# Substitutions in a minibinder against a 6-phosphogluconate dehydrogenase domain

The surface this binder covers is mostly helical, with a patch of small and nonpolar side chains lying beside a stretch of charged ones. It belongs to a 6-phosphogluconate dehydrogenase NADP-binding domain-containing protein from Gammaproteobacteria. All structures and binding outcomes here are computed predictions, and none comes from an experiment.

Target sequence: MKIGFIGLGRMGNPMVVNLLAAGSKVVIHDLVREEASNLELQGAKWVDTVQEMAQLCDVVITCLPGQQQVESLVLGENGLFSHLAKGAIYIDMSTTSAAAIRHLGEEGAKRGVRVMEAPLEGRIANAREASLIMHAGGDDELVGEMEATLQPLGEVRNEGALGCGNNSLAA

Starting binder, 65 residues: SRRKLIFLLREIAFTRFQRILPAMGVPMKVLKRLRRAFYAAMKLYHYLFGGDEDDDDYDDYFGHA

Computed backbone of the complex, before any changes:
């Protein structure tokens, strides 16, 4: 299983370090090329485009500043959903809203893409120490299927259907 | 900054070492404990030798938990 990870900022970068340390095959992308340098030295593979990532990866994770960046990257022209294969898994770990992630779920379903959310509870130190709480939302089977893959990041907490993860974090 | 570079070099070396452990049958809970110990040691090193005020990136990198 190859994991695509988009968003290598304060939270995303240490999360990728933990995936790599667990022995996962990780493909990375960010708008800021320099954010990838430490990760490449730890075994990550850089790609220049979301198209290339979609071709290489079974699961693609986004960890971006907010809803607007997620929607632009995923649903924009030549966005991630335009290139993901049927049956691919998309997981958003950004903090957005229940409405936003449900919309992505609907758009993903039209393309055979399985959509999950897992917004994060914790700070940079928790990301480094693998002690994040991932407030997962989506199909129970999908959340259960991803639990082992996400274990290097912290605790996966199934909050229910898609949207329940963001709602749980907001409460 | 020089402290951020040293931290990153140590982190890189540690991660490269850790990546071989799953193939040897080391369970995930042990890997997590090792990483927590590594970052605790790096935090202690920063406390003892850092002084800190000239390297705001170093503090951000360790977080304010």
């Amino acid at each position: 299983m190859k994991i695509g990870f988009i968003g290598l900022g304060r939270m995303g970068n240490p999360m990728v370090v933990n995936l790599l340390a667990a022995g996962s095959k990780v493909v990375i992308h960010d708008l800021v090329r320099e954010e990838a340098s430490n990760l490449e030295l730890q075994g990550a593979k850089w790609v220049d485009t979301v198209q290339e990532m979609a071709q290489l990866c079974d699961v693609v994770i986004t960890c971006l500043p907010g809803q607007q960046q997620v929607e632009s990257l995923v649903l924009g022209e030549n966005g991630l959903f335009s290139h993901l294969a049927k049956g691919a898994i998309y997981i958003d770990m950004s903090t957005t809203s229940a409405a936003a992630i449900r919309h992505l779920g609907e758009e993903g379903a039209k393309r055979g893409v399985r959509v999950m959310e897992a917004p994060l509870e914790g700070r940079i130190a928790n990301a480094r120490e693998a002690s994040l709480i991932m407030h997962a939302g989506g199909d129970d089977e999908l959340v259960g299927e991803m639990e082992a893959t996400l274990q290097p990041l912290g605790e996966v907490r199934n909050e229910g259907a898609l949207g329940c993860g963001n709602n749980s974090l907001a409460a | 900054s020089r402290r951020k570079l040293i931290f990153l070099l140590r982190e890189i070396a540690f991660t490269r070492f850790q990546r071989i452990l799953p193939a040897m049958g080391v369970p995930m809970k042990v890997l997590k404990r090792l990483r927590r110990a590594f970052y605790a040691a790096m935090k202690l090193y920063h406390y003892l030798f850092g002084g800190d005020e000239d390297d705001d990136d170093y503090d951000d990198y360790f977080g304010h938990a």

The binder's first helix lies against target L20, A21, L41 and Q42. Its second reaches target N18, E129 and P152, and its third meets target R128. Each design is made from, and compared with, the best one so far, called the parent. Substituted positions always belong to the binder.

## L to R at position 5, R to L at 16, M to Q at 28

Does the design with these three substitutions show enhanced affinity over the parent?

No, predicted affinity is greatly diminished. In the parent, L5 has no lasting contact, R16 hydrogen-bonds to the backbone of target L41, and M28 rests against target A22, Q151 and P152. The new design cannot be placed reliably. Leucine cannot make arginine's side-chain bond, and glutamine may suit the alanine and proline surface poorly, but these effects are not separated.

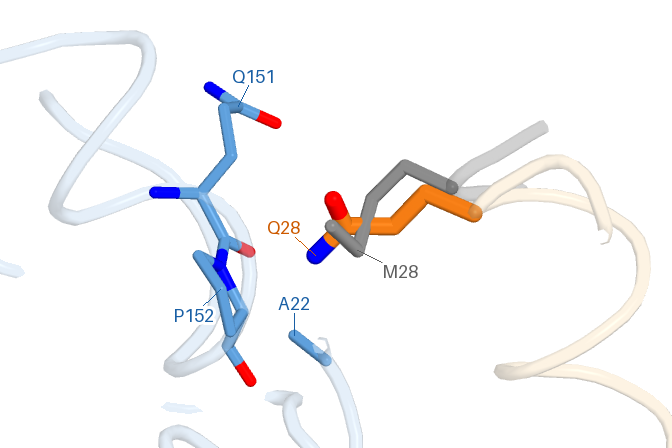
M to Q at position 28, with the old side chain gray, the new one orange, and target A22, Q151 and P152 blue. These views use one predicted model apiece and draw its polar contacts as dashes; some don't hold up in repeat predictions, and the text doesn't count them.

## R to F at position 16, Q to M at 18

What do these two substitutions do to binding?

They severely impair predicted binding, leaving the binder's placement uncertain. The parent's Q18 lies against target A21, while R16 donates a hydrogen bond to target L41. Phenylalanine would replace that donor with a bulky ring, one possible cause.

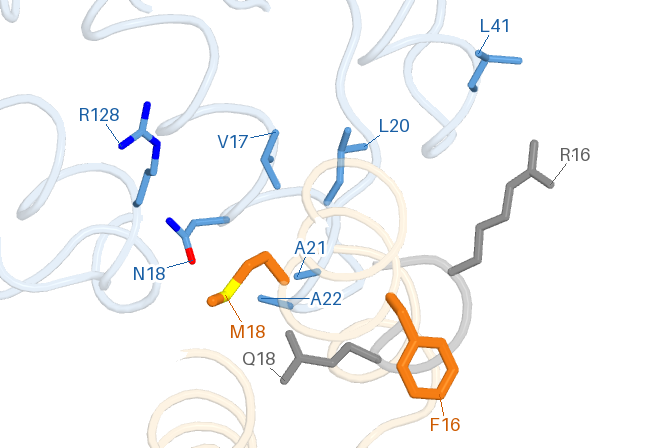
R to F at position 16 and Q to M at 18, near target L20, A21 and L41.

## Q to M at position 18, M to I at 42

Before this pair goes on an order sheet, does it hurt binding?

No, it is predicted to be essentially neutral, and the parent stays. M18 covers target A21 as glutamine does, and neither residue at position 42 holds a contact. Elsewhere, binder E11 gains a hydrogen bond to target Q42, while binder R35 loses contact with target A21 and binder F62 loses its bond to target R128. Tolerance of M18 suggests that F16 is the problem in the previous design.

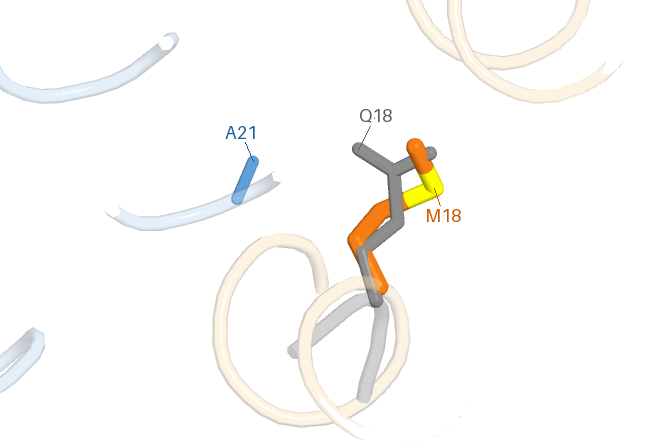
Q to M at position 18, beside target A21.

## K to R at position 43

Does arginine here enhance affinity?

No, computed affinity is comparable, so the substitution is not kept. K43 has no steady partner, whereas R43 forms a salt bridge with target E129. The backbone bond between binder F62 and target R128 disappears, which may offset the gain.

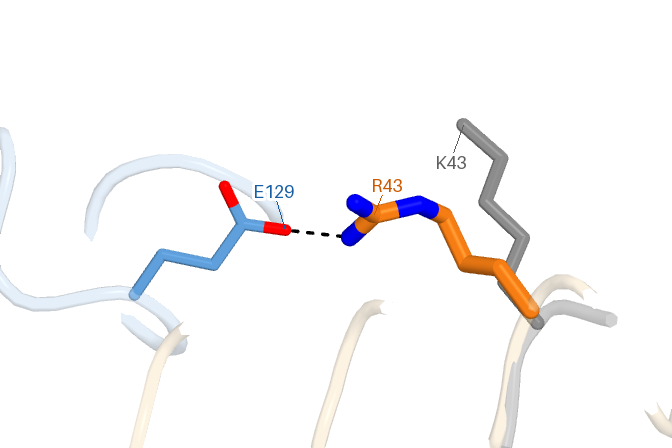
K to R at position 43, beside target E129.

## T to E at position 15, L to F at 31, R to K at 35

How do these three substitutions affect binding?

They sharply weaken modelled binding, and no dependable complex emerges. The parent's T15 nestles among target L20, A21 and Q42, hydrogen-bonding to the last. Its L31 grazes target A22, and its R35 bonds to target N18. Glutamate could bury a charge, phenylalanine could crowd its neighbours, and lysine could fall short of N18.

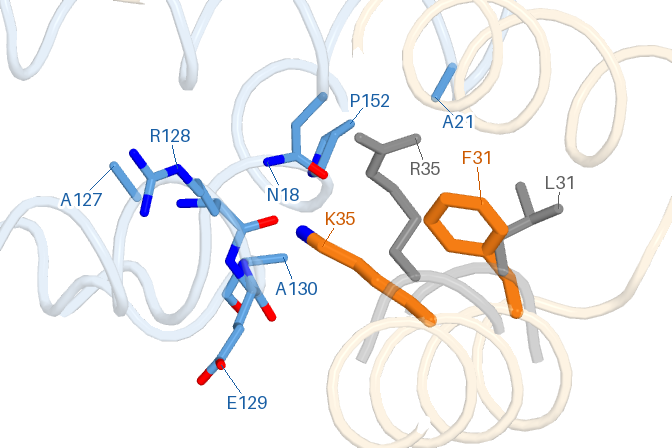
R to K at position 35 and L to F at 31, near target N18, A21 and P152.

## R to F at position 10, V to E at 30

Would these two substitutions harm binding?

No, predicted binding is about the same, and neither is carried forward. Neither position holds the target before or after, which may explain why such different chemistry is tolerated. Binder E11 does lose its contact with target V17.

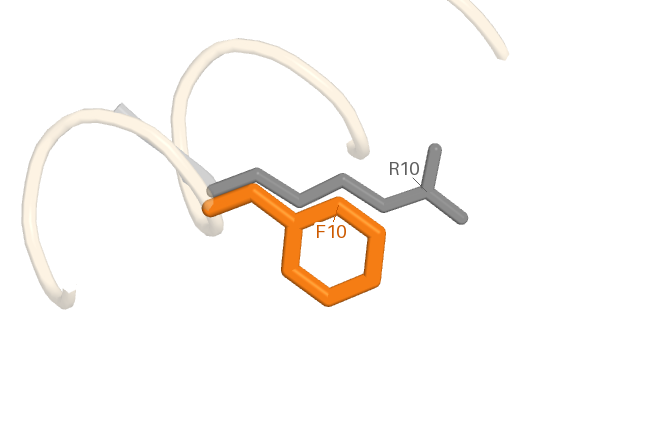
R to F at position 10, with no target residue near enough to draw.

## L to I at position 31

Does isoleucine here give higher affinity than the parent has?

No, predicted affinity is far lower, with no trustworthy placement. L31 only brushes target A22, so contacts do not explain the loss. Isoleucine branches close to the backbone and may disturb the second helix or its packing within the binder.

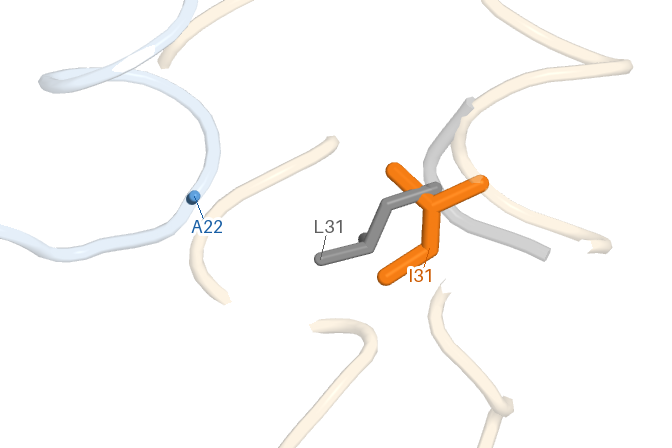
L to I at position 31, beside target A22.

## L to H at position 8, K to I at 32

What does this pair do to binding?

It impairs predicted binding, and the new contacts are uncertain. The parent's L8 just reaches target N38. Its K32 lies along target A130, Q151 and P152 and hydrogen-bonds to the backbone of Q151 and G154. Isoleucine lacks the amino group for those bonds, though histidine may also contribute.

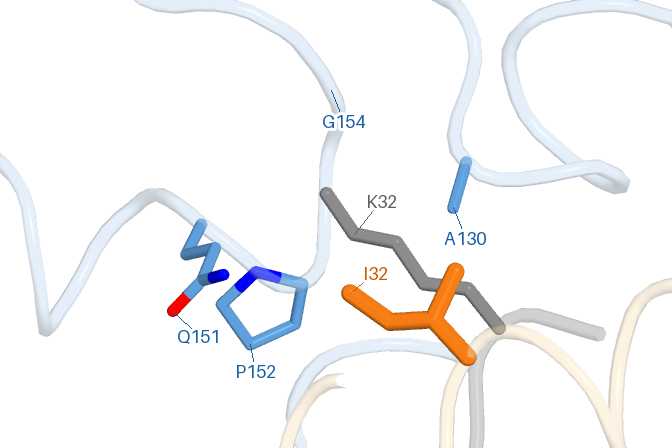
K to I at position 32, near target A130, Q151, P152 and G154.

## R to F at position 16, R to Q at 35, A to W at 65

Is there a cost to ordering these three substitutions?

Yes, binding is expected to suffer badly, and the binder finds no clear resting place. The substitutions remove the arginines that bond to target L41 and N18, and put a large ring where A65 skims target R123. F16 again accompanies a large loss, but never acts alone.

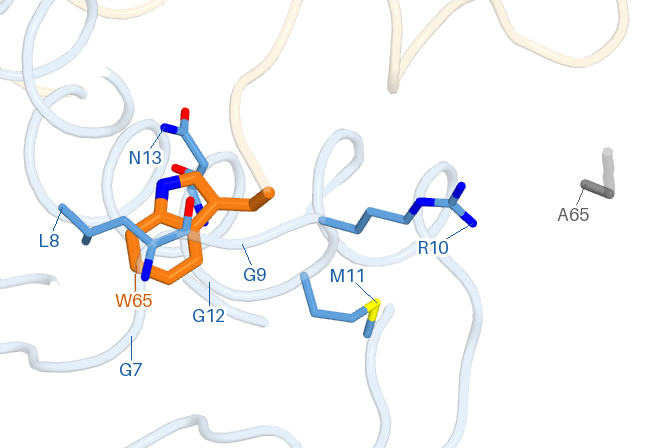
A to W at position 65, near target residues G7 through N13.

## R to E at position 19, R to K at 36

Does this pair enhance affinity over the parent?

No, modelled affinity drops steeply, without a reliable complex. The parent's R19 hydrogen-bonds to the backbone of target L20 and S24, and its R36 to that of target E129 and A130. Backbone carbonyls need donors, which glutamate lacks and lysine offers in a different geometry, so either substitution could matter.

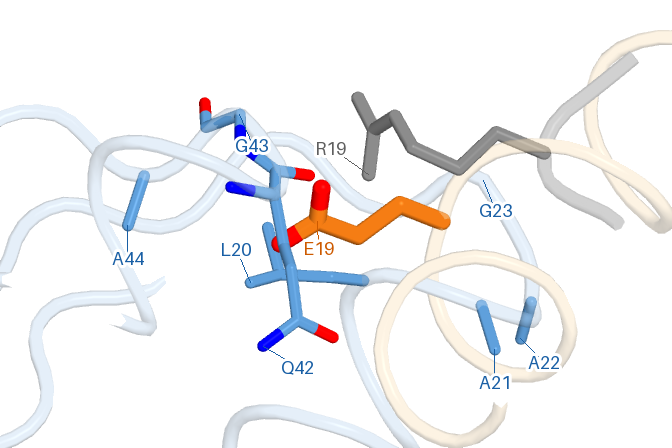
R to E at position 19, near target L20, A21 and Q42.

## R to Y at position 35, Y to E at 39

What happens to binding with these two substitutions?

It is predicted to be much weaker, and the arrangement is unresolved. The parent's R35 bonds to target N18, and its Y39 leans on target R128 and E129. Tyrosine may not reproduce the arginine's bond, while glutamate would bring a negative charge near target E129.

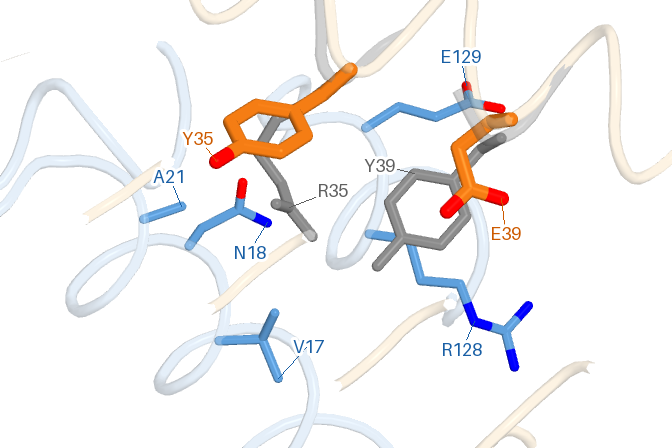
R to Y at position 35 and Y to E at 39, near target N18, R128 and E129.

## R to L at position 10, K to R at 43, F to W at 62

Before this design is ordered, do its substitutions hurt binding?

No, they help predicted binding, and this design becomes the parent. Position 10 stays off the target, and R43 again pairs with target E129. W62 keeps the backbone bond to target R128 and adds packing against it, although binder E11 slips from target V17. Since R43 alone is neutral, tryptophan's broad ring is a plausible contributor, but it is not tested separately.

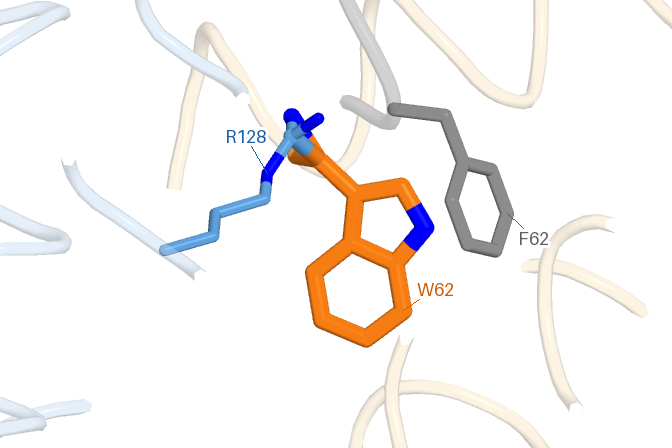
F to W at position 62, beside target R128.

## E to I at position 11, Q to E at 18, P to A at 22

Do these three substitutions raise affinity over the new parent?

No, computed affinity is much diminished, and no placement is convincing. The parent's E11 lightly touches target V17, N38 and Q42, its Q18 covers target A21, and its P22 grazes target A22. Losing a polar group at 11 or placing a charge against A21 might be responsible.

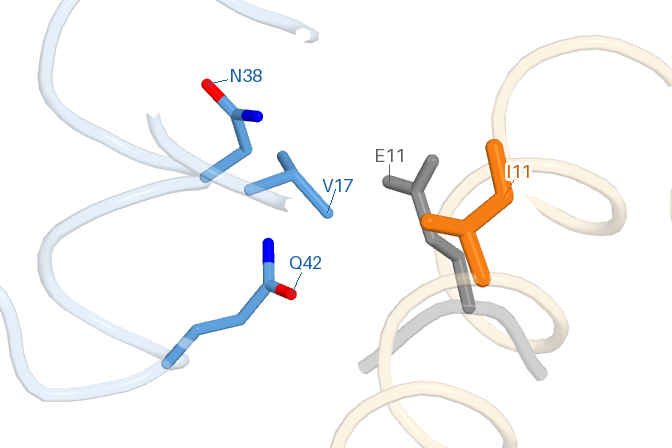
E to I at position 11, near target V17, N38 and Q42.

## P to A at position 22, Y to F at 58

What effect does this pair have on binding?

It greatly enhances predicted binding, and both substitutions are carried forward. Local contacts stay light: position 22 now brushes target A21 as well as A22, and position 58 still skims target R128.

More changes occur elsewhere. Binder L8 settles against target N38, and binder E11 meets target V17 and hydrogen-bonds to target Q42. Binder R16 and R19 lose their bonds to target L41 and S24, respectively, and binder K32 stops packing against target Q151. Alanine suits a helix better than proline and may let the first helix reseat, but its share cannot be separated from that of F58.

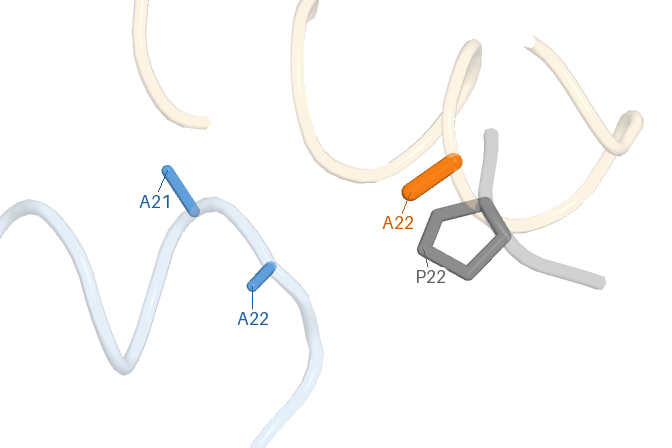
P to A at position 22, beside target A21 and A22.

## Q to P at position 18

Does proline here hurt binding?

Yes, modelled binding suffers heavily. Q18 rests on target A21, whereas the proline design has no dependable placement. Methionine is tolerated here in an earlier design, so the likely cause is proline's disruption of the helix backbone.

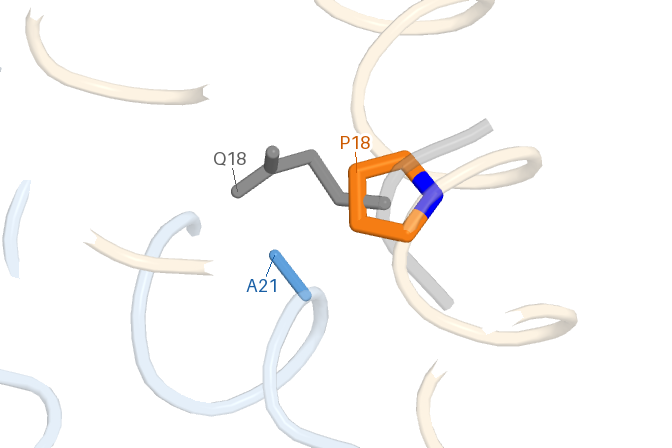
Q to P at position 18, beside target A21.

## F to Y at position 7

Does tyrosine here enhance affinity over the parent?

Yes, predicted affinity is enhanced, and the substitution is kept. Neither ring makes steady contact with the target. The distant binder W62 shows a backbone bond to target R128 that is missing in its parent, but local contacts do not explain the gain.

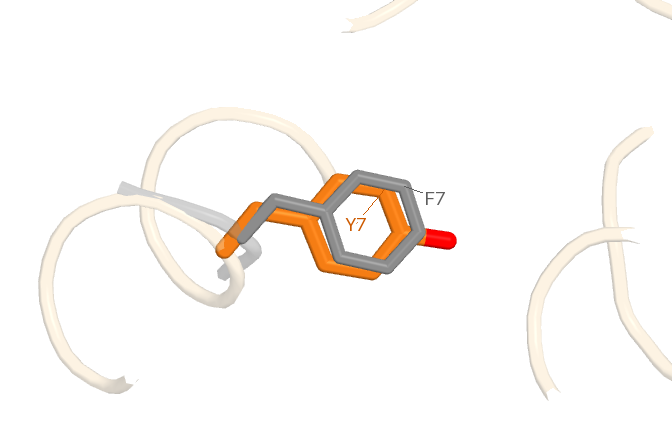
F to Y at position 7, with no target residue near enough to draw.

## The resulting binder and what the target favors

The best design overall carries Y7, L10, A22, R43, F58 and W62. It is predicted to bind far better than the start, with a confidently modelled interface.

Final sequence: SRRKLIYLLLEIAFTRFQRILAAMGVPMKVLKRLRRAFYAAMRLYHYLFGGDEDDDDFDDYWGHA

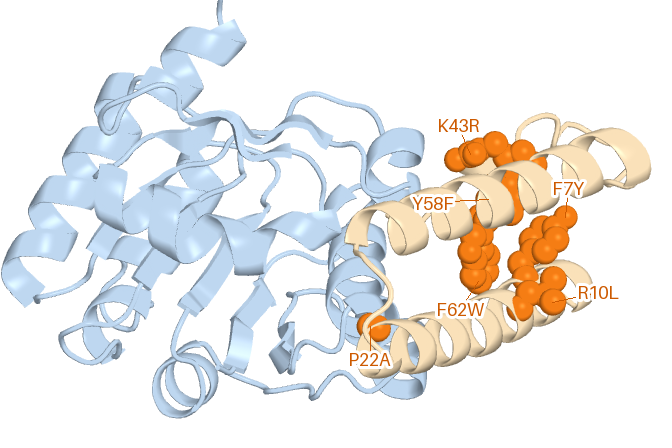
The final complex, with the target pale blue, the binder pale orange and the substituted side chains as orange spheres.

On the binder's first helix, the predictions favor nonpolar L8 and I12 against target N38 and L41, with E11 and a compact T15 hydrogen-bonding to target Q42. An uncharged glutamine or methionine at position 18 and a long arginine at 19 cover target A21.

On the second helix, they favor long, positively charged donors: K32 for the backbone of target Q151 and G154, R35 for target N18, and R36 and R43 beside target E129. Binder M28 supplies nonpolar contact with target P152.

Around target R128, the modelled binder places aromatic Y39 and F58, acidic D59 and a backbone bond involving W62. Binder D60 pairs with target R10, and binder H64 bonds to target R10 and E35, though positions 59, 60 and 64 are never varied.

The predictions argue most directly against proline at position 18 and isoleucine at 31. They also disfavor the designs that replace binder T15, R16, R19, M28, K32, R35, R36 or Y39, although that evidence comes only from combined substitutions.